Mutating a nanobody against a Rap1a domain protein

The starting design is a 118-residue nanobody set against a partly helical face of a Rap1a immunity protein domain-containing protein from Thalassospira sp.

Target sequence: MKRLLCTILLSLVVLPSANADTGNDLLSMCSDSRDEAQLYCVTYINGIVDGLSIVPNKTFCAPTGVDWRQVRDISIEYINGLPEFRHVLAAILVNSAMTEAFPCQN

Starting nanobody: EVQLQASGGGLVQPGGSLRLSCAASGISTGFSLMSWYRQAPGKQREVVATIFNGDFTDYQDSVEGRFTISRDMAKNTVYLQMNSLKPEDTAVYFCNAHIVRDRNVQYWGQGTQVTVSS

In silico complex, binder last:
């Protein structure tokens, strides 16, 4: 009984991989006129930017007053400008866009 | 005038290593991204590895785990470390850079030959 329970608790649990969105996936949602798609677009981009803003080696430094509409527009324009790289993870492309627009000073 | 100068190619045995360098000059602002491309005889040019502003990277599946792209911001130089080289990696390698804010203008370096044979 106790040995069987310990063996069950040590069983490998195979979890499905999480798939991150690509630039193509993000553009698809951002160009969709449905309210839930637009909410996804803004929320996904803002989540990326907020997460990357707190890492020790962040590469973009947005000034006070930059809001979510501006962040969305910067990100979307950048990804639209790189059709050959839209298969790359959206998080990579958004970080690169924000770094180009608001590079941190050395 | 922006110039990219690639170097570091050569002849190497299978399983060997090479390090390519691409030095950029004539630029007053940073690139949005820099890439290594390769072109094998009779094949179309293909992207191998890319480093984006912010230092995130992306790799072609066939080279992931074997090739590493990196850069030195102070020298405006991008590198491609190529390990566990295979005969199918034989190609002319080119460095490339984009500036997205300038209507995605691209710059290309000269090719450097990499030959992997026994």
């Amino acid at each position: 009984m106790k040995r069987l329970l310990c063996t069950i608790l040590l069983s490998l649990v195979v979890l499905p991989s999480a798939n991150a969105d690509t630039g193509n996936d993000l553009l698809s949602m951002c160009s969709d006129s449905r309210d839930e798609a637009q909410l996804y677009c803004v929320t996904y981009i803002n989540g990326i930017v907020d997460g990357l803003s707190i890492v020790p080696n962040k590469t973009f430094c947005a000034p006070t007053g930059v809001d979510w509409r501006q962040v969305r527009d910067i990100s979307i324009e950048y990804i639209n400008g790189l059709p050959e790289f839209r298969h790359v993870l959206a998080a990579i492309l958004v970080n690169s866009a924000m770094t180009e627009a608001f590079p941190c000073q050395n | 005038e922006v110039q990219l100068q690639a170097s570091g190619g050569g002849l190497v045995q299978p399983g060997g290593s090479l390090r390519l360098s691409c030095a950029a000059s004539g630029i007053s602002t940073g690139f949005s991204l820099m890439s290594w491309y390769r072109q094998a005889p009779g094949k179309q040019r293909e992207v191998v590895a890319t480093i984006f502003n912010g230092d995130f990277t992306d790799y072609q599946d066939s080279v992931e785990g074997r090739f590493t792209i990196s850069r030195d911001m102070a020298k405006n130089t991008v590198y491609l470390q190529m390990n566990s080289l295979k005969p199918e990696d034989t190609a002319v390698y080119f460095c490339n850079a984009h500036i997205v804010r300038d209507r995605n203008v691209q710059y290309w370096g000269q090719g450097t030959q990499v030959t992997v044979s026994s």

Residues are numbered sequentially along each chain, without an antibody numbering scheme. All structures and binding effects here come from prediction rather than measurement.

The nanobody's CDR2 loop lies over the target's Phe85, Val88, Ile92 and Leu93. CDR1 touches the target's Tyr78 and Leu82, while CDR3 reaches its Glu84 and Glu100. Each round mutates the best nanobody so far, called the reference.

Round 1 tries F52N+G54L+H98K+R101K. In the binder, Phe52 covers the target's Phe85, Val88, Ile92, Leu93 and Ser96, and Gly54 grazes its Thr59. His98 rests on the target's Leu82, Glu84 and Phe85, and Arg101 pairs with its Glu100. The mutant is predicted to be far inferior as a binder. The pose shifts, and Asn52 keeps only the target's Phe85 and a hydrogen bond to Ser96. Lost hydrophobic packing is a plausible cause, though no mutation is isolated.

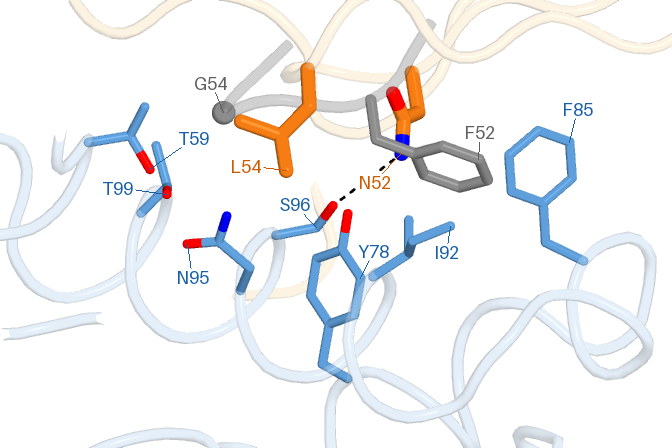
F52N and G54L near the target's Thr59, Phe85, Ile92 and Ser96, with old side chains gray, new ones orange and target residues blue. These views use one predicted model apiece and draw its polar contacts as dashes; the description keeps to bonds found in a majority of the models.

Round 2 is L33Q+S35G+D58N+V100R. The binder's Leu33 and Val100 share the target's Leu82 and touch its Phe85 and Tyr78 respectively. Ser35 brushes the target's Phe85, and Asp58 meets its Val88. Following these mutations, modelled binding is weaker. Gln33 and Arg100 both leave the target's Leu82, the arginine turning to Glu100, so polar replacements may suit this greasy spot poorly.

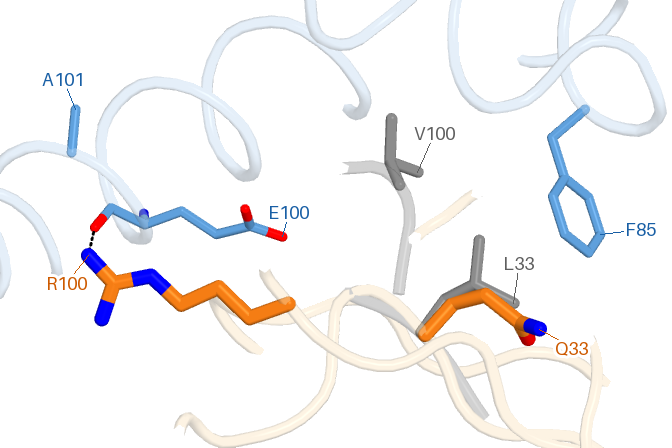
V100R and L33Q by the target's Phe85, Glu100 and Ala101, with the old binder laid onto the new pose.

Round 3 takes D58N alone, neutralizing the aspartate beside the target's Val88. The predicted change in binding is negligible. The similarly shaped asparagine keeps that contact, suggesting the charge matters little.

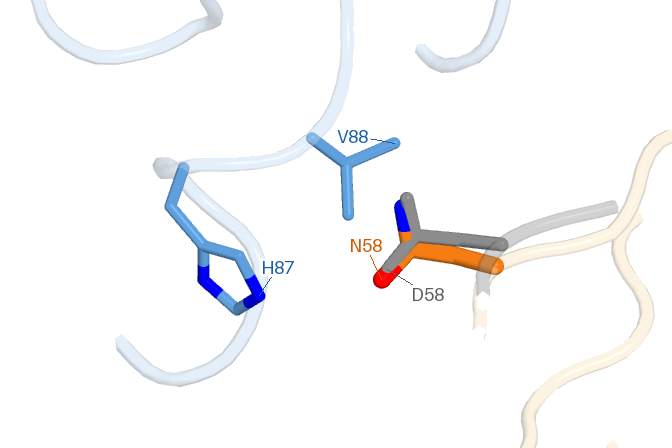
D58N beside the target's His87 and Val88.

Round 4 tests N53L, where the asparagine lies against the target's Ser96 and Thr99. The model rates this binder above the reference, and it becomes the new reference. Leucine rests on the target's Thr99 and Glu100. The old amide made no hydrogen bond there, so a nonpolar side chain probably costs less to bury.

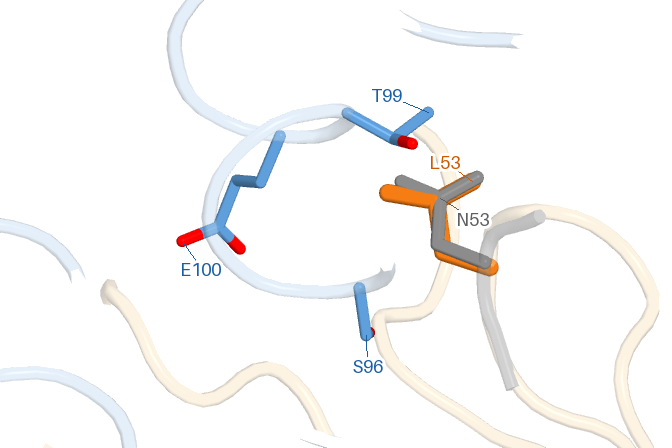
N53L with the target's Ser96, Thr99 and Glu100.

Round 5 makes F52M, replacing the ring that spans the target's Phe85, Val88, Ile92 and Leu93. Afterward, the nanobody is expected to bind much more weakly. Methionine reaches only the target's Phe85 and Leu93. It is hydrophobic, but a flexible chain apparently cannot fill the space of a broad, flat ring.

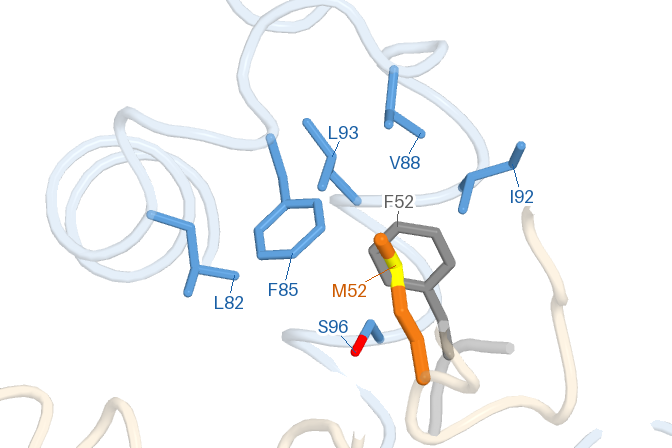
F52M among the target's Phe85, Val88, Ile92 and Leu93.

Round 6 combines L53T+F56G+D58Y+H98R. The binder's Leu53 touches the target's Thr99 and Glu100, and Phe56 its Leu52, Ile92 and Asn95. Asp58 meets the target's Val88, and His98 its Leu82 and Phe85. Computed binding decreases. Tyr58 hydrogen-bonds to the target's His87 and Arg98 forms a salt bridge with its Glu84, but Gly56 and Thr53 give up packing. Those losses may outweigh the gains, though the effects cannot be separated.

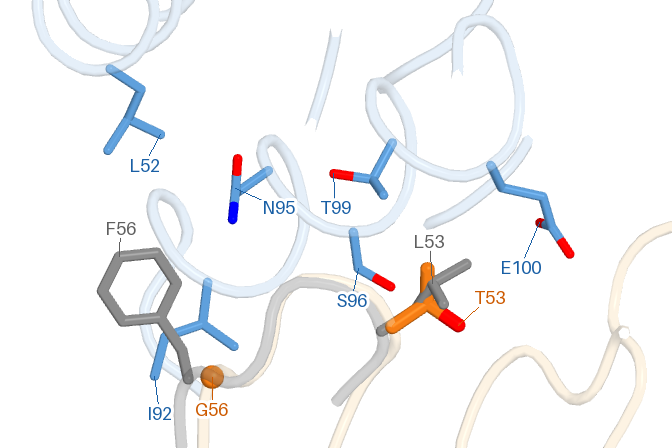
L53T and F56G near the target's Leu52, Ile92, Asn95 and Thr99.

Round 7 tries F52L on the ring over the target's Phe85, Val88, Ile92 and Leu93. The result is predicted to be a far poorer binder than the reference. Leucine merely grazes the target's Tyr78, Leu93 and Ser96. As with methionine, hydrophobicity seems insufficient without the ring's shape and reach.

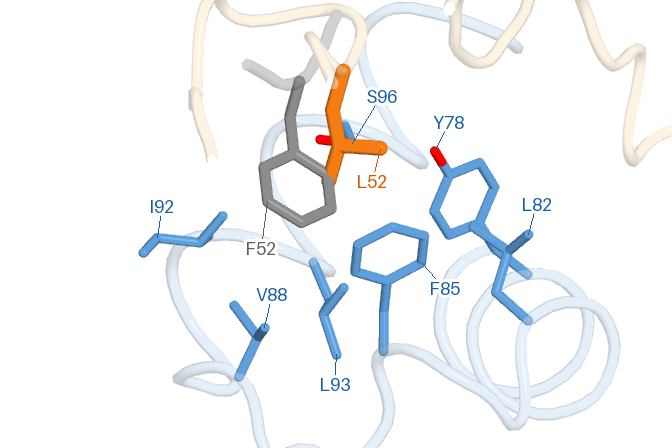
F52L with the target's Tyr78, Phe85, Leu93 and Ser96.

Round 8 isolates R101K, changing the arginine that forms a salt bridge with the target's Glu100. With this mutation, modelled binding weakens. Lysine still touches the glutamate, but the bridge is gone. The charge is unchanged, so arginine's longer reach and forked tip probably suit this geometry better.

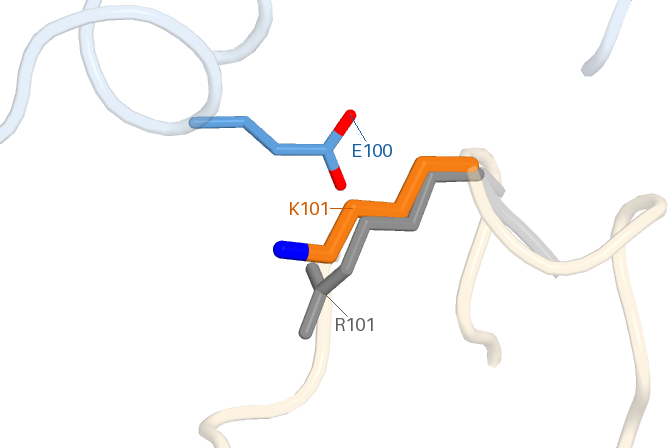
R101K next to the target's Glu100.

Round 9 is S32G. The serine touches the target's Tyr78 and hydrogen-bonds to its Glu100. The computed effect on binding is about nil. Glycine makes no lasting contact, so the serine's bond may be worth little more than one to water, or small gains elsewhere may offset its loss.

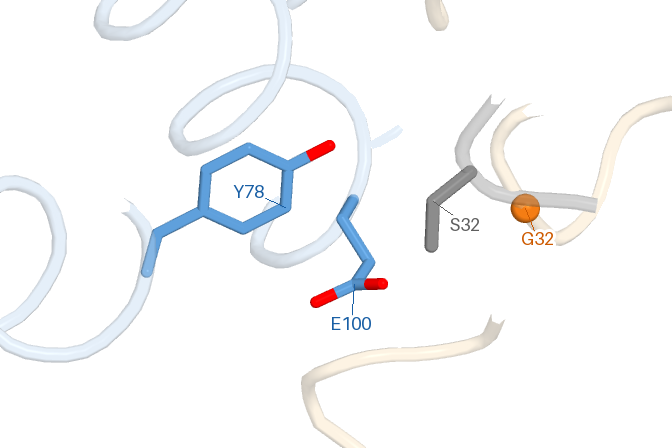
S32G near the target's Tyr78 and Glu100.

Round 10 tests F31R, at a CDR1 phenylalanine with no consistent target contact. The mutant is predicted to outdo the reference and takes its place. Arginine reaches the target's Pro103, and the binder's framework Val47 now meets the target's Phe85. Trading an idle hydrophobic ring for a long polar side chain that reaches the target plausibly helps.

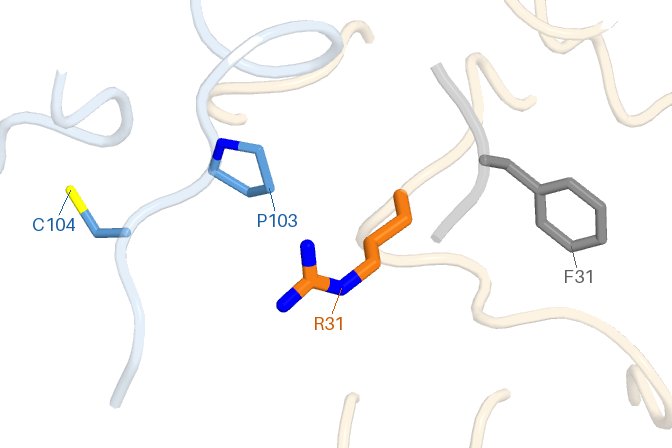
F31R by the target's Pro103 and Cys104, with the old binder laid onto the new pose.

Round 11 makes S35R, where the serine only brushes the target's Phe85. After the swap, expected binding is much weaker. Arginine gains a salt bridge to the target's Glu84 and presses on Phe85, but the binder's Leu33 and Val47 lose that ring, and His98 loses the target's Leu82. The bulky side chain probably crowds out its neighbors.

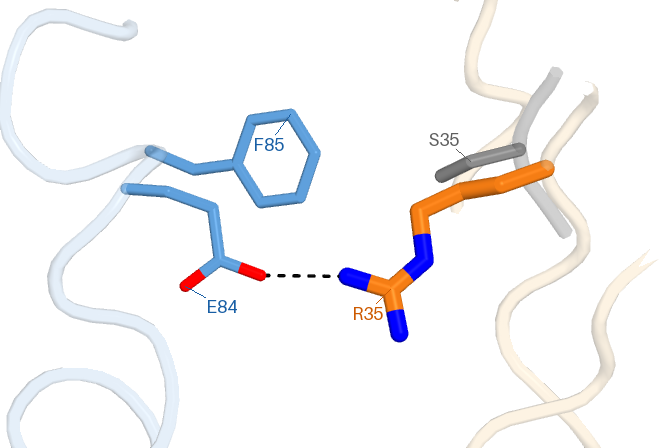
S35R against the target's Glu84 and Phe85.

Round 12 brings L53M+G54Y+D58E+N104Y. The binder's Leu53 lies on the target's Ser96, Thr99 and Glu100, with Gly54 skimming its Thr59. Asp58 now hydrogen-bonds to the target's His87, and Asn104 to its Gly81 backbone. Predicted binding falls sharply. Both hydrogen bonds vanish, and although Tyr54 finds the target's Val55 and Asn57, the binder's Phe52 loses the target's Leu93 and Ser96. The added bulk may unseat CDR2.

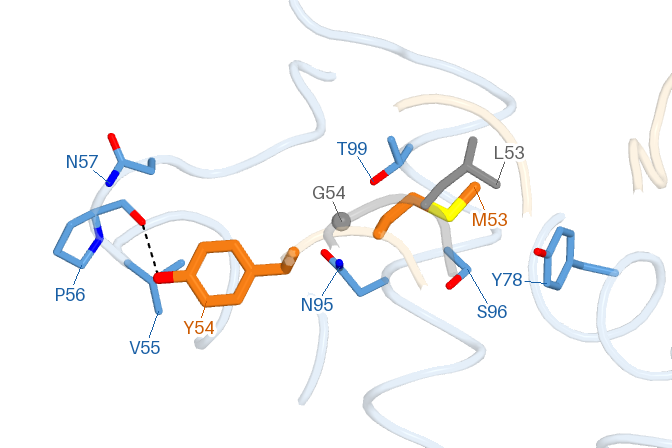
L53M and G54Y near the target's Val55, Pro56, Asn57, Ser96 and Thr99.

Round 13 tries F56N, on a ring that by now rests only on the target's Ile92. The model puts the mutant on par with the reference. Asparagine keeps the contact, suggesting this position does not need an aromatic side chain.

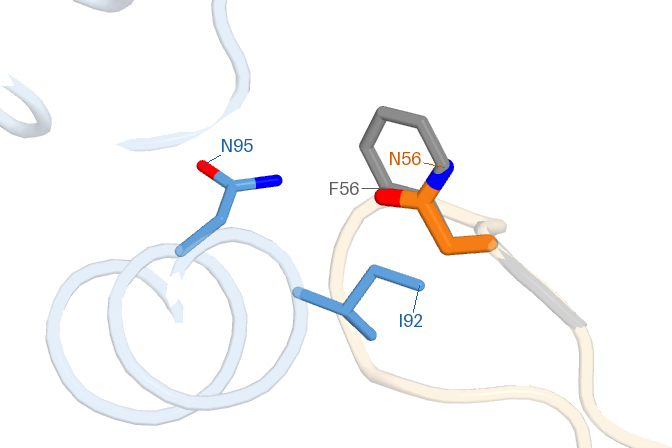
F56N beside the target's Ile92 and Asn95.

Round 14 combines L53A+H98R+R101L+D102G. The binder's Leu53 contacts the target's Ser96, Thr99 and Glu100, and His98 its Leu82. Arg101 lies on the target's Glu100 and Ala101, no longer with a salt bridge, while Asp102 has no stable partner. Following these mutations, the nanobody is predicted to bind more strongly, and it becomes the reference.

Leu101 spreads across the target's Ile74, Glu77, Tyr78, Glu100 and Ala101, and Arg98 bridges to its Glu84. Ala53 makes backbone hydrogen bonds with the target's Asn95 and Ser96, as Gly102 does with its Glu77. Closer packing and one less acid near the target's glutamates could both help, but the credit belongs to the set.

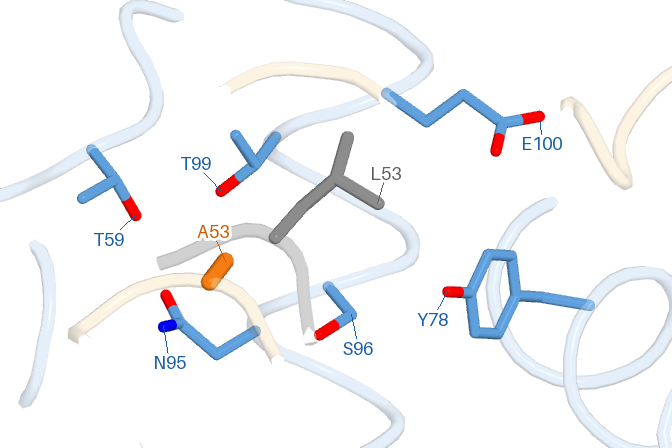
L53A with the target's Asn95, Ser96, Thr99 and Glu100.

Round 15 is L33M+D58S+G102L+N104I. The binder's Leu33 sits on the target's Leu82 and Phe85, while Asp58, Gly102 and Asn104 hydrogen-bond to its His87, Glu77 and Gly81 respectively. Computed binding drops steeply. Met33 and Leu102 preserve their contacts, but Ser58 and Ile104 lose their hydrogen bonds, and the binder's Phe52 slips off the target's Phe85. Any of these losses might contribute.

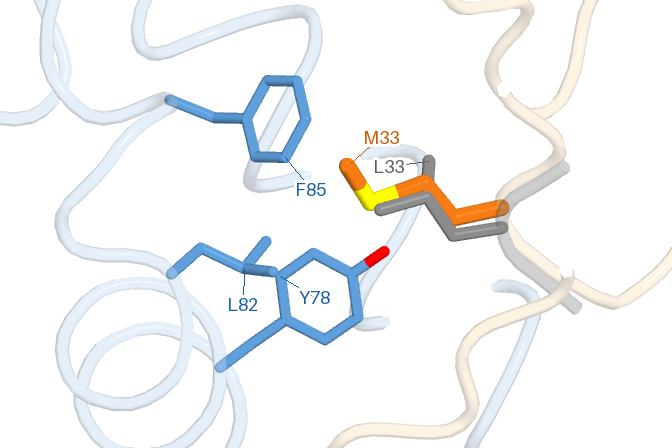
L33M near the target's Tyr78, Leu82 and Phe85.

Round 16 tests F52T, again at the ring covering the target's Phe85, Val88, Ile92 and Leu93. The mutant is predicted to be inferior to the reference. Threonine hydrogen-bonds to the target's Ser96 but leaves the hydrophobic patch, and that bond seems inadequate compensation.

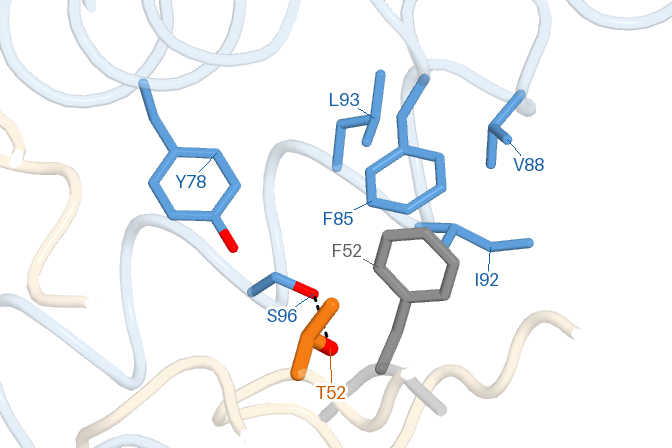
F52T with the target's Phe85, Val88, Ile92, Leu93 and Ser96.

Round 17 makes T50A, trimming a threonine that touches the target's Phe85. The nanobody is expected to bind about as strongly as before. Alanine still meets the ring, so the hydroxyl appears dispensable.

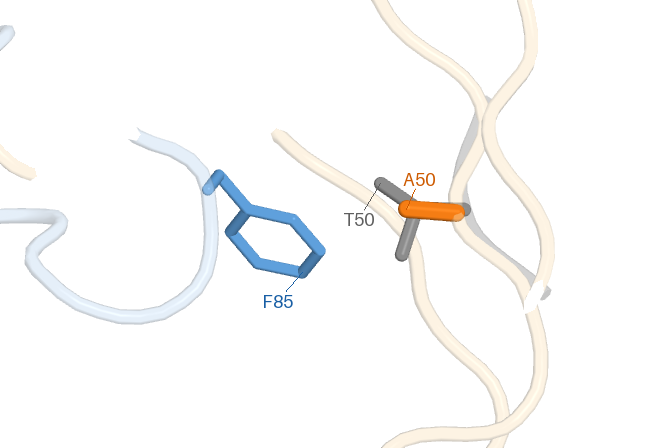
T50A against the target's Phe85.

Round 18 tries G54A, at a glycine that skims the target's Thr59 and Asn95. Predicted binding shows essentially no change. Alanine touches them just as lightly, so a methyl group seems to fit without adding much.

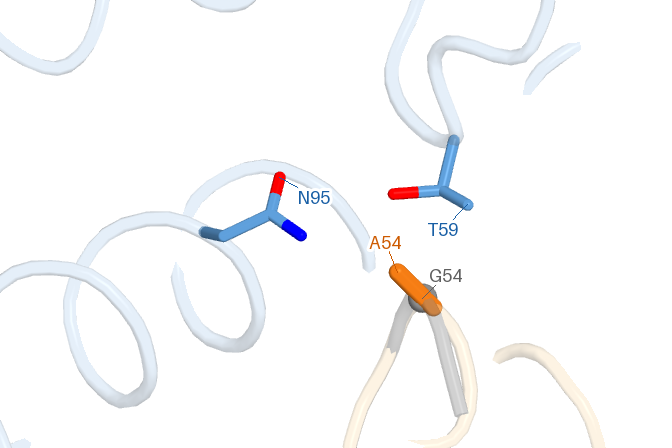
G54A near the target's Thr59 and Asn95.

Round 19 is G30S, where the glycine only grazes the target's Thr99. The model rates the mutant level with the reference. Serine stays equally peripheral, which probably explains the indifference.

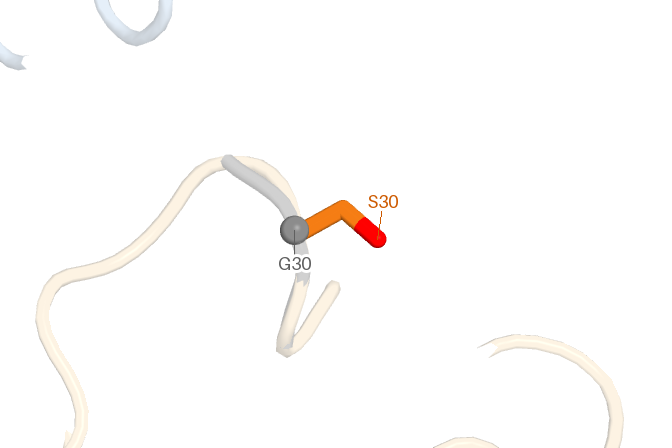
G30S, with no target residue close enough to be drawn.

The best design overall is the one from round 14, carrying F31R+N53A+H98R+R101L+D102G relative to the start. It is predicted to bind far better than the starting nanobody, and its interface is modelled with confidence.

Final nanobody: EVQLQASGGGLVQPGGSLRLSCAASGISTGRSLMSWYRQAPGKQREVVATIFAGDFTDYQDSVEGRFTISRDMAKNTVYLQMNSLKPEDTAVYFCNARIVLGRNVQYWGQGTQVTVSS

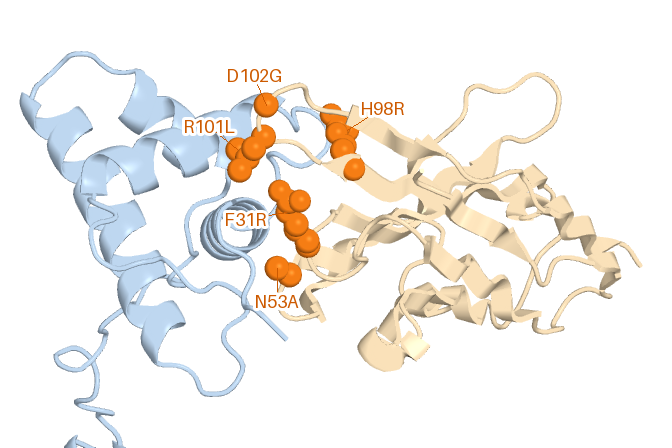
The whole final complex, with the target pale blue, the binder pale orange and side chains that differ from the start as orange spheres.

The predictions favor, above all, keeping the binder's Phe52 on the target's Phe85, Val88, Ile92 and Leu93, since every replacement tried fares worse. Around it, they favor nonpolar Leu33 and Val100 on the target's Leu82, and a nonpolar residue at binder position 53 against its Thr99. Arginine is favored at binder position 31, reaching the target's Pro103. In CDR3, the preferred design has Arg98 by the target's Glu84, Leu101 on its Ile74 and Tyr78, and Gly102 by its Glu77, though these are supported only as a group together with Ala53.

Binder positions 30, 32, 50, 54, 56 and 58 tolerate the small or polar substitutions tried singly. The predictions argue against arginine at binder position 35, lysine at 101 and, less certainly, bulk at 54 or loss of the hydrogen bond from Asn104. On this target, they rarely reward a new polar contact that comes at the cost of hydrophobic packing.